Reshaping a minibinder against a gammaproteobacterial acyl dehydratase

The binder covers a surface of this acyl dehydratase where an exposed strand edge lies beside a partly hydrophobic patch of helices and loops. The binder's third strand pairs with that edge, while its first helix and the following loop lie over the patch. All structures and binding changes here are a computational model's predictions, not observations.

Target sequence: MSLQVNMFDPKFVGHSFPTKTVKVEEGKLRFFSKTIGETNPIYFDKDAARKAGYRSLLVPPTYPFSLTLESESLEEKYVPVGMDLGKLLHGAQKFEYFKEICAEDTVTIDAKIIDIFQKKGGALDFLIEEQTLRNSDGDLLATLTQTFIMRH

Starting binder: RLPISLLLLFDLHEYLRDRGSSQGWRGLFGPDSVEVRREEFAPDDPRYPSGVELEVDRARRTATVRVYN

Here is the predicted structure of the unmutated complex.
């Protein structure tokens, strides 16, 4: 066969992507919180958030995924490891939470491919990625684990 | 084609907003509580996943959404 369907390349298990630093910008955060239908003042009113014991507007539980996409070309990141965006299914998403994230926090994100495997004789091709979010003091904020599946 | 990521995360957002996130991240944490929910899609097309499964483990502070068949 002279042409081959892209497959996740197992040599990339353990591969770490370049470290990325992002700031939790208040405007983007407010827009996200409104879009997902949040109404609690801790997501919109700094005084309410501070009275509740937070440094500033609280990040909703799923916003860390949006942070990991900032300043990132999915094509440039994943095509080199064998991803075909046209076949991609986001099969699972896991969050583990350690510390609250608030507006104006600076977040450092490290991403690593932790597993690549196939099922159904190669018809399903899996990549597991773990992303680790830390604040500027090095404290662990959250881990995000993505399961990407290609159907061949 | 609509990105599956948006569908998965939208279901999780709604779940957490409606049941736990009204008190912020403090509402996501707590003792001995694992909650699992499945939402079914169209039952007759084997090429589509049967639905999504949401799992929130408050003791471990984890939230997961995944497709299932």
């Amino acid at each position: 066969m002279s042409l081959q369907v892209n497959m996740f390349d197992p040599k990339f298990v353990g591969h770490s992507f370049p470290t990325k630093t992002v700031k939790v910008e208040e405007g983007k955060l407010r827009f996200f919180s409104k879009t997902i239908g949040e109404t609690n003042p801790i997501y919109f009113d700094k005084d309410a958030a501070r009275k509740a014991g937070y440094r500033s507007l609280l990040v909703p539980p799923t916003y860390p995924f949006s942070l990991t996409l900032e300043s990132e070309s999915l094509e440039e990141k994943y095509v080199p490891v064998g991803m075909d965006l046209g076949k991609l299914l986001h099969g699972a998403q896991k969050f583990e939470y350690f510390k609250e994230i608030c507006a104006e926090d600076t977040v450092t994100i490290d991403a690593k491919i932790i597993d690549i495997f196939q099922k159904k004789g190669g018809a399903l091709d899996f990549l597991i990625e773990e992303q680790t979010l830390r604040n500027s003091d090095g404290d662990l904020l959250a881990t995000l684990t993505q399961t990407f599946i290609m159907r061949h | 084609r609509l990105p599956i990521s948006l569908l998965l995360l939208f279901d999780l957002h709604e779940y957490l907003r409606d049941r736990g996130s009204s008190q912020g991240w403090r509402g996501l944490f707590g003792p001995d509580s694992v909650e699992v929910r499945r939402e079914e899609f169209a039952p007759d097309d084997p090429r589509y996943p049967s639905g999504v499964e949401l799992e929130v483990d408050r003791a471990r502070r984890t939230a997961t959404v995944r497709v299932y068949n």

Each variant is made from, and compared with, the parent sequence, meaning the best design so far. Mutations are always in the binder, and target residues are identified as such.

1. Q: Ala63 and Val65 form backbone hydrogen bonds with target Phe95 and Gln93, respectively. What follows from Ala63 to Leu and Val65 to Ile? A: The pair is predicted to be tolerated, and the parent sequence stays. Both residues keep their backbone bonds and now rest against target Phe95. However, Ser5 and Leu8 lose interactions with target His90, and Leu12 leaves target Thr62, which may offset the added packing.

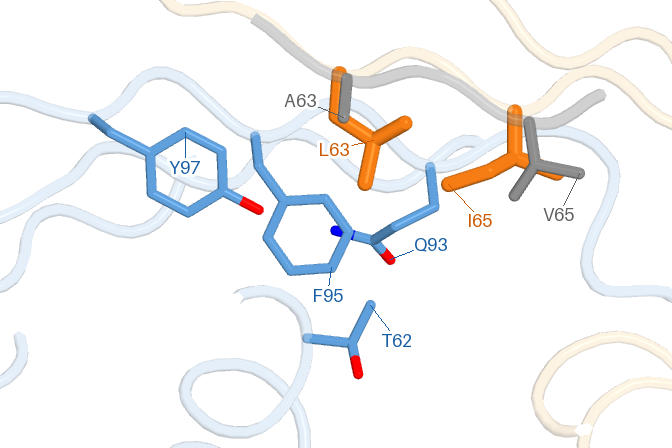
Ala63 to Leu and Val65 to Ile near target Gln93 and Phe95, with old side chains gray, new ones orange and target residues blue. The close-ups each come from a single predicted structure, whose polar contacts are dashed; only those that persist from model to model count as bonds in the text.

2. Q: Arg1 grazes target Gly86, Leu12 sits against target Thr62 and Phe95, and Thr64 meets target Lys94. How do Arg1 to Gln, Leu12 to Asn and Thr64 to Val fare? A: The variant ranks worse, and its placement on the target is uncertain. A polar amide may be a poor substitute for leucine beside an aromatic ring, though that mutation is not tested alone.

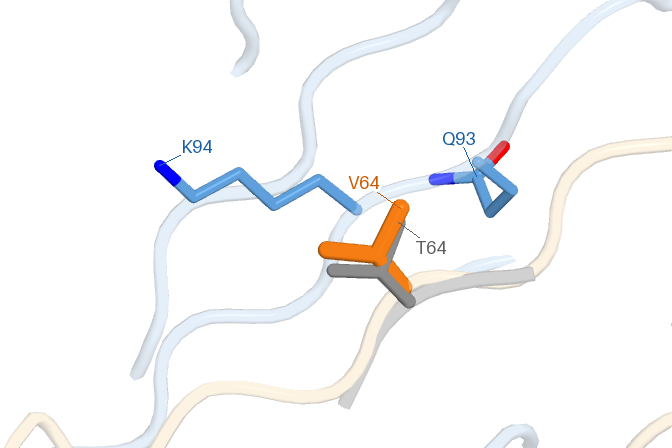
Thr64 to Val beside target Gln93 and Lys94.

3. Q: Ser5 hydrogen-bonds to target His90, and Val67 pairs with target Gly91. Trp25 spreads across target Leu58, Pro61, Tyr97, Lys99 and Glu100 and bonds to the target's Val59 backbone. What happens with Ser5 to Glu, Trp25 to Tyr and Val67 to Ile? A: Together they are predicted to be damaging. Glu5 only brushes target His90, Tyr25 gives up target Leu58 and Val59, and Ile67 retains just its backbone pairing. Several small losses may add up.

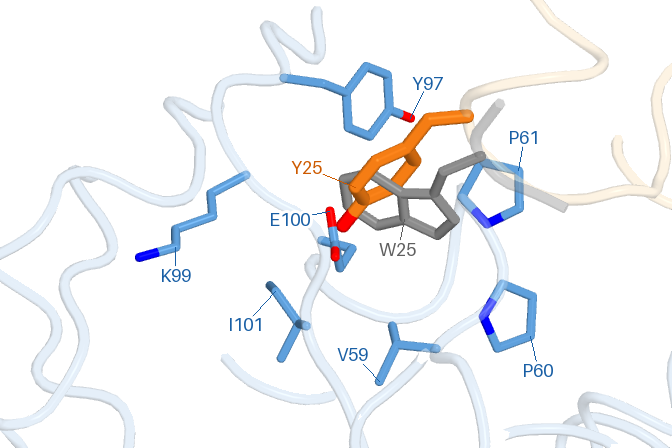
Trp25 to Tyr among target Val59, Pro61, Tyr97 and Glu100.

4. Q: Leu8 touches target His90, Arg17 bonds to the target's Ile36 backbone, and Arg66 leans on target Ala92. What do Leu8 to Val, Arg17 to Lys and Arg66 to Ala do? A: This combination ranks worse. Val8 has no lasting contact, Ala66 hardly reaches the target, and Lys17 bonds to the backbone of target Gly37 instead. The shorter side chains probably leave the interface less well filled.

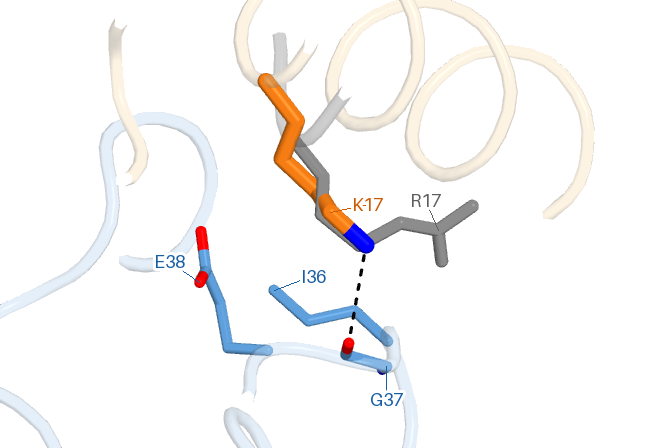
Arg17 to Lys near target Ile36, Gly37 and Glu38.

5. Q: His13 lies against target Ile36 and hydrogen-bonds to target Thr62, Leu28 meets target Pro61, and the Arg47 backbone bonds to target Arg151. What comes of His13 to Tyr, Leu28 to Arg and Arg47 to Gly? A: The variant ranks far worse, with no reliable model of the complex. Tyrosine may crowd the helix contact, or arginine may put charge on a nonpolar surface, but these possibilities cannot be separated.

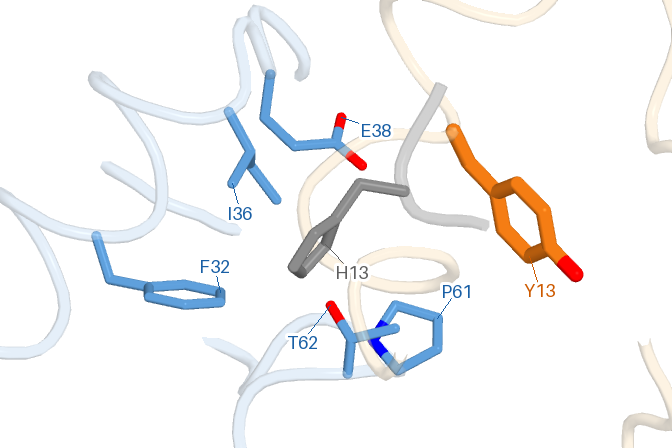
His13 to Tyr, laid onto the parent sequence's pose, near target Ile36 and Thr62.

6. Q: Trp25 and Leu28 both touch target Pro61, while Thr64 rests on target Lys94. How does the binder respond to Trp25 to Tyr, Leu28 to Ile and Thr64 to Tyr? A: The set is predicted to be damaging. No dependable bound arrangement emerges, so contacts cannot explain the result.

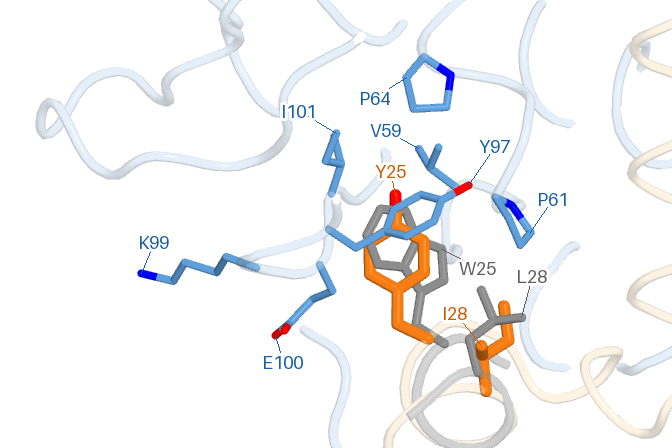
Trp25 to Tyr and Leu28 to Ile near target Pro61 and Tyr97.

7. Q: Ser21 has no stable partner, Trp25 spans target Pro61 and Tyr97, and Val67 pairs with target Gly91. What about Ser21 to Tyr, Trp25 to Tyr and Val67 to Leu? A: The variant ranks about level and is not carried forward. Tyr25 lacks the contact with target Pro61, but Tyr21 takes it over and adds a backbone bond to target Tyr43. Leu67 reaches target Leu89. These gains may compensate for the smaller ring at position 25.

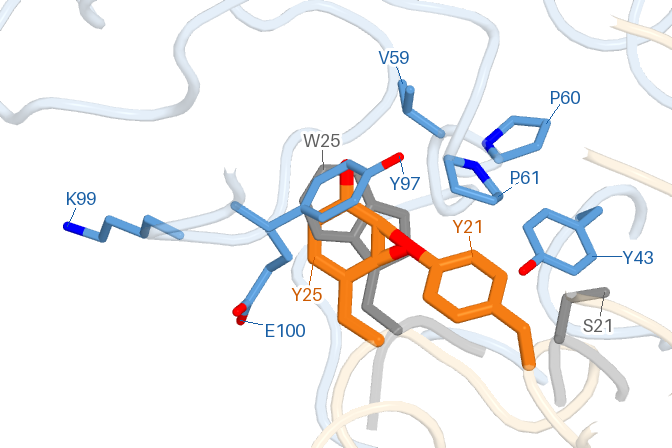
Trp25 to Tyr and Ser21 to Tyr near target Tyr43, Pro61 and Tyr97.

8. Q: Trp25 covers a broad patch around target Pro61 and Tyr97, and Val67 lies against target Gly91. What is the effect of Trp25 to Leu and Val67 to Ala? A: The pair is predicted to be advantageous, and this variant becomes the parent sequence. Leu25 touches target Tyr97 and Glu100, bonding to the latter through its own backbone, while Ala67 preserves the strand pairing. Elsewhere, His13 reaches target Pro61, Ser22 bonds to target Glu38, and Arg61 adds a bond to the target's Tyr97 backbone. Smaller side chains may let the rest of the binder settle more closely, though neither mutation can take sole credit.

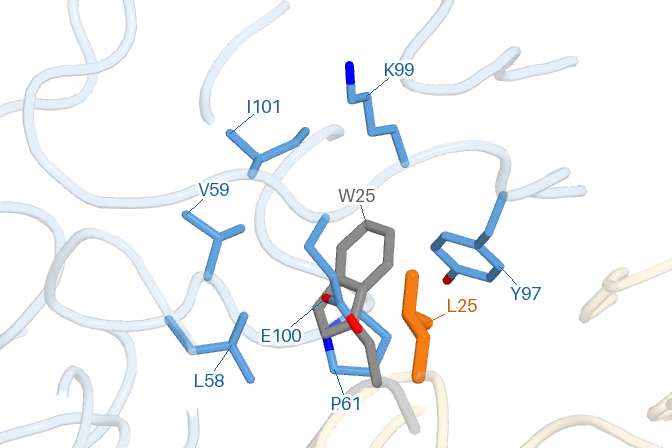
Trp25 to Leu among target Pro61, Tyr97 and Glu100.

9. Q: His13 now hydrogen-bonds to target Glu38 and Thr62, and Leu25 meets target Tyr97 and Glu100. Where do His13 to Ser and Leu25 to Tyr lead? A: They are predicted to be tolerated, leaving the parent sequence in place. Ser13 keeps its contact with target Ile36 and its bond to target Thr62, while Tyr25 reaches target Pro61. A small polar residue seems able to do much of histidine's job.

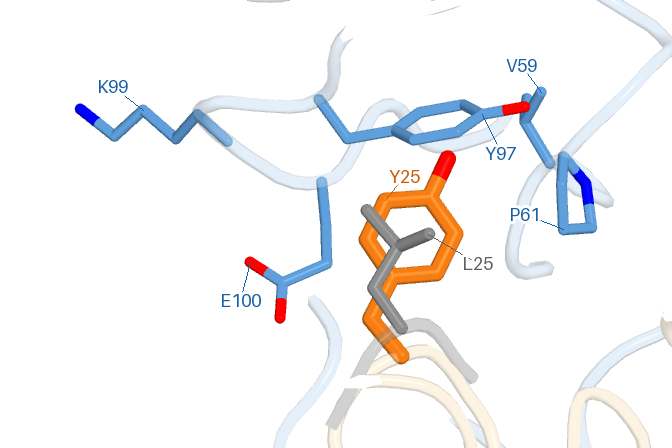
Leu25 to Tyr beside target Pro61, Tyr97 and Glu100.

10. Q: Arg1 skims target Gly86, Leu25 rests on target Tyr97, and Ala63 pairs with target Phe95. How do Arg1 to Met, Leu25 to Phe and Ala63 to Glu compare? A: This variant ranks far worse and cannot be placed with confidence. One plausible cause is the cost of burying glutamate's charge beside target Phe95, although the other mutations may contribute.

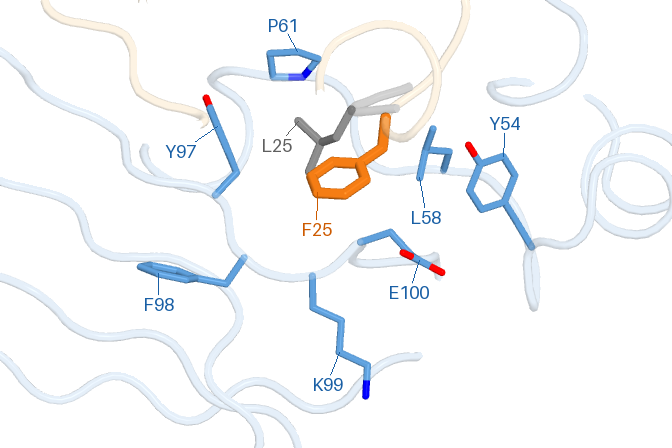
Leu25 to Phe near target Leu58, Pro61 and Tyr97.

11. Q: Arg26 hydrogen-bonds to target Tyr54 and the target's Ala52 backbone, whereas Arg60 just reaches target Glu96. What results from Arg26 to His and Arg60 to Lys? A: The pair ranks worse. His26 loses those bonds, and Leu25 loses its backbone bond to target Glu100. Lys60 remains marginal, so the likelier explanation is that histidine lacks the reach to anchor the loop.

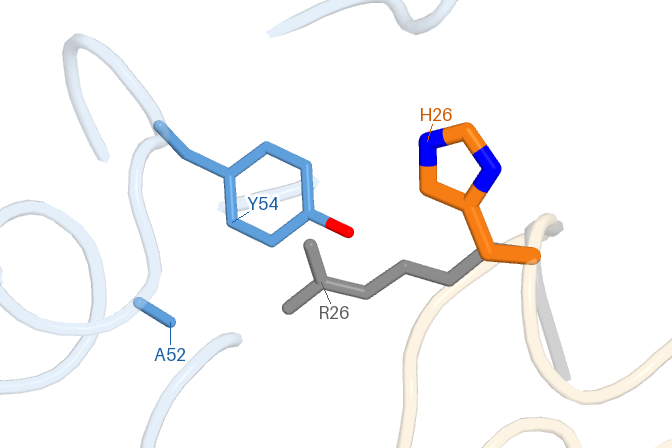
Arg26 to His beside target Ala52 and Tyr54.

12. Q: Arg1 lightly touches target Gly86, and Leu2 has no regular partner. What happens with Arg1 to Lys and Leu2 to Glu? A: The change is predicted to be damaging. Neither new residue holds a target contact, and Ile4 actually gains packing against target Leu89 and His90. The contacts do not account for this outcome.

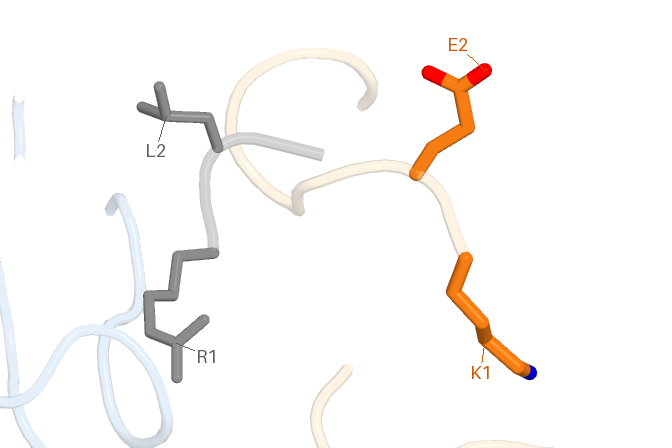
Arg1 to Lys and Leu2 to Glu, with the old binder laid onto the new pose and no target residue near enough to draw.

13. Q: Asp11 makes no consistent target contact, while His13 sits among target Ile36, Glu38, Pro61 and Thr62. What do Asp11 to Leu and His13 to Asp bring? A: The variant ranks better and becomes the parent sequence. Asp13 still touches target Ile36 and bonds to both the side chain and backbone of target Thr62, where a compact hydrogen-bond acceptor may fit well. Leu11 stays off the target, but leucine favors helices more than aspartate does and could help indirectly.

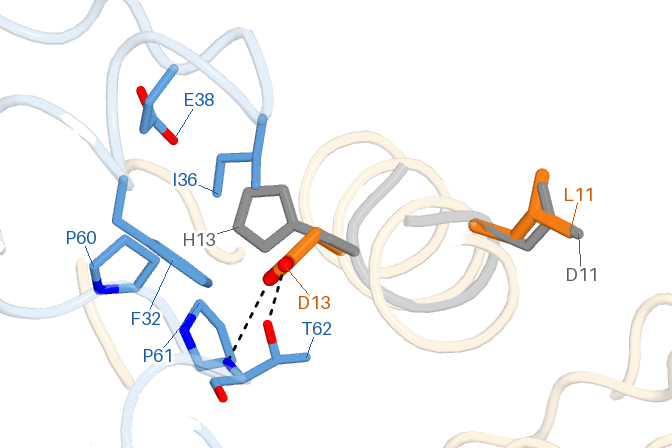
His13 to Asp and Asp11 to Leu, with target Ile36, Pro61 and Thr62.

14. Q: Ser5 bonds to target His90, the binder's Thr62 touches target Lys94 and Glu96, and Ala63 pairs with target Phe95. How do Ser5 to Gln, Thr62 to Asn and Ala63 to Tyr fare? A: They are predicted to be severely damaging, and the modelled complex is unreliable. Leucine was accommodated at position 63, but a larger, rigid ring might disrupt the strand pairing. The accompanying mutations leave that uncertain.

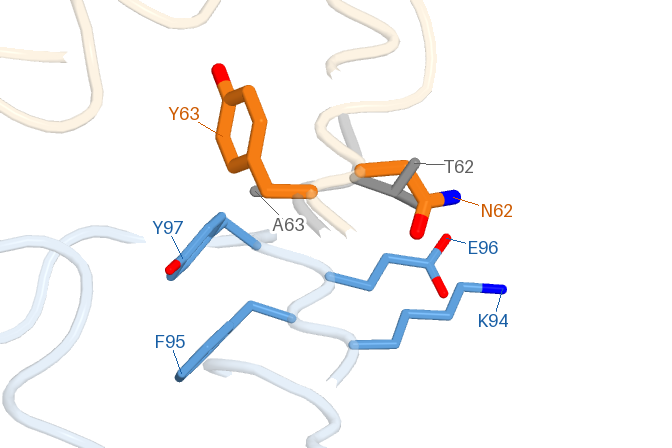
Ala63 to Tyr and Thr62 to Asn opposite target Lys94, Phe95 and Glu96.

15. Q: Ser22 hydrogen-bonds to target Glu38 and Asn40, Leu25 to target Glu100, and Ala67 to target Gly91. What follows from Ser22 to Ala, Leu25 to Tyr and Ala67 to Val? A: The combination ranks worse. Tyr25 and Val67 add packing, and Arg26 gains a salt bridge to target Glu100. However, the hydrogen bonds from binder positions 21, 22 and 25 disappear, suggesting that the loop's polar network outweighs those gains.

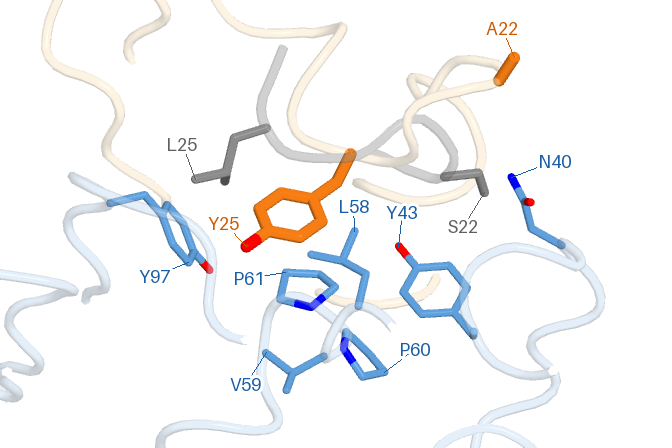
Leu25 to Tyr and Ser22 to Ala near target Asn40, Pro61 and Tyr97, with the old binder laid onto the new pose.

16. Q: Phe10 rests on target Ile36, and Arg17 bonds to that residue's backbone. What is the effect of Phe10 to Trp and Arg17 to Ile? A: The ranking is essentially unchanged, so the parent sequence is kept. Trp10 retains the contact, while Ile17 lies against target Ile36 and Glu38 without the hydrogen bond. Nonpolar packing may make up for lost polar interactions.

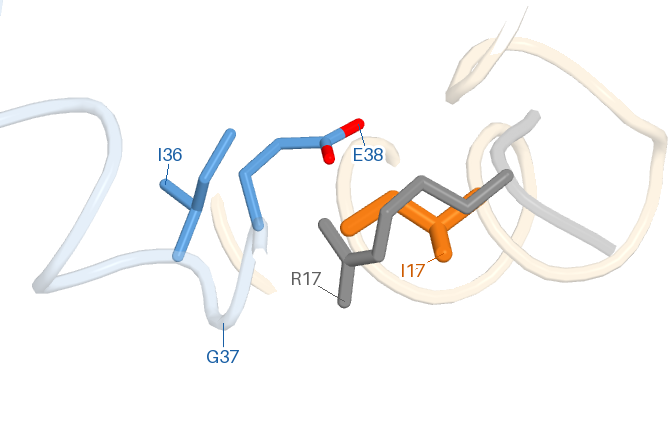
Arg17 to Ile beside target Ile36, Gly37 and Glu38.

17. Q: Glu14 and Asp18 in the helix, and Arg47 in a loop, currently have no persistent target contacts. What comes of Glu14 to Arg, Asp18 to Glu and Arg47 to Asp? A: The set is predicted to be advantageous and is carried forward. Only Asp47 approaches the target, grazing its Leu89 and Arg151, so direct contacts explain little. A negative charge may suit target Arg151, and Arg14 and Glu18, about a turn apart, could stabilize the helix.

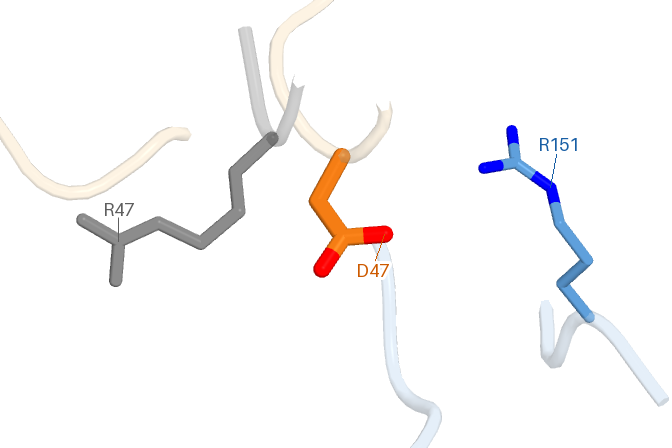
Arg47 to Asp near target Arg151.

Variant 17 is the best design overall, ranking far better than the start with a confidently predicted interface. It carries Asp11 to Leu, His13 to Asp, Glu14 to Arg, Asp18 to Glu, Trp25 to Leu, Arg47 to Asp and Val67 to Ala.

Final binder: RLPISLLLLFLLDRYLRERGSSQGLRGLFGPDSVEVRREEFAPDDPDYPSGVELEVDRARRTATVRAYN

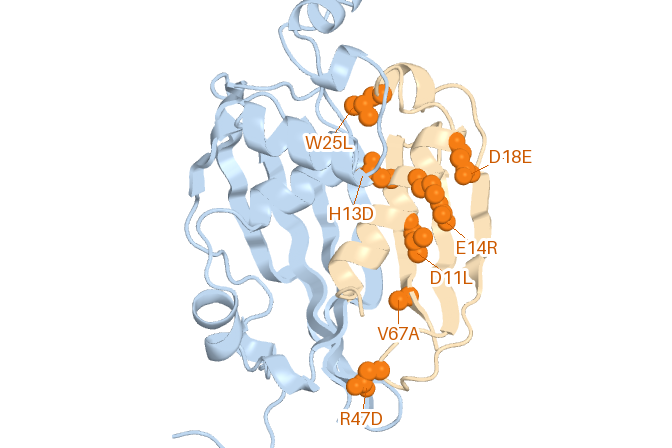
The whole final complex, with the target pale blue, the binder pale orange and side chains that differ from the start as orange spheres.

The predictions favor a binder whose positions 61, 63, 65 and 67 pair backbone to backbone with target Tyr97, Phe95, Gln93 and Gly91. Alanine suffices at 63 and 67. On the helix, they favor Ser5 and Leu8 against target His90, nonpolar residues at 9, 10, 12 and 16 over target Ile36, Pro61, Phe65 and Phe95, and a compact polar residue at 13 bonding to target Thr62. In the loop, the preferred combination is Ser22, Leu25 and Arg26, hydrogen-bonding to target Glu38, Glu100 and Ala52, respectively.

Because the mutations come in groups, the cautions are tentative. The predictions discourage glutamate or tyrosine at 63, tyrosine at 13, polar replacements for Leu12 or Leu28, and shortening Arg26. They also argue against adding aromatic bulk at 25 at the expense of the loop's hydrogen bonds.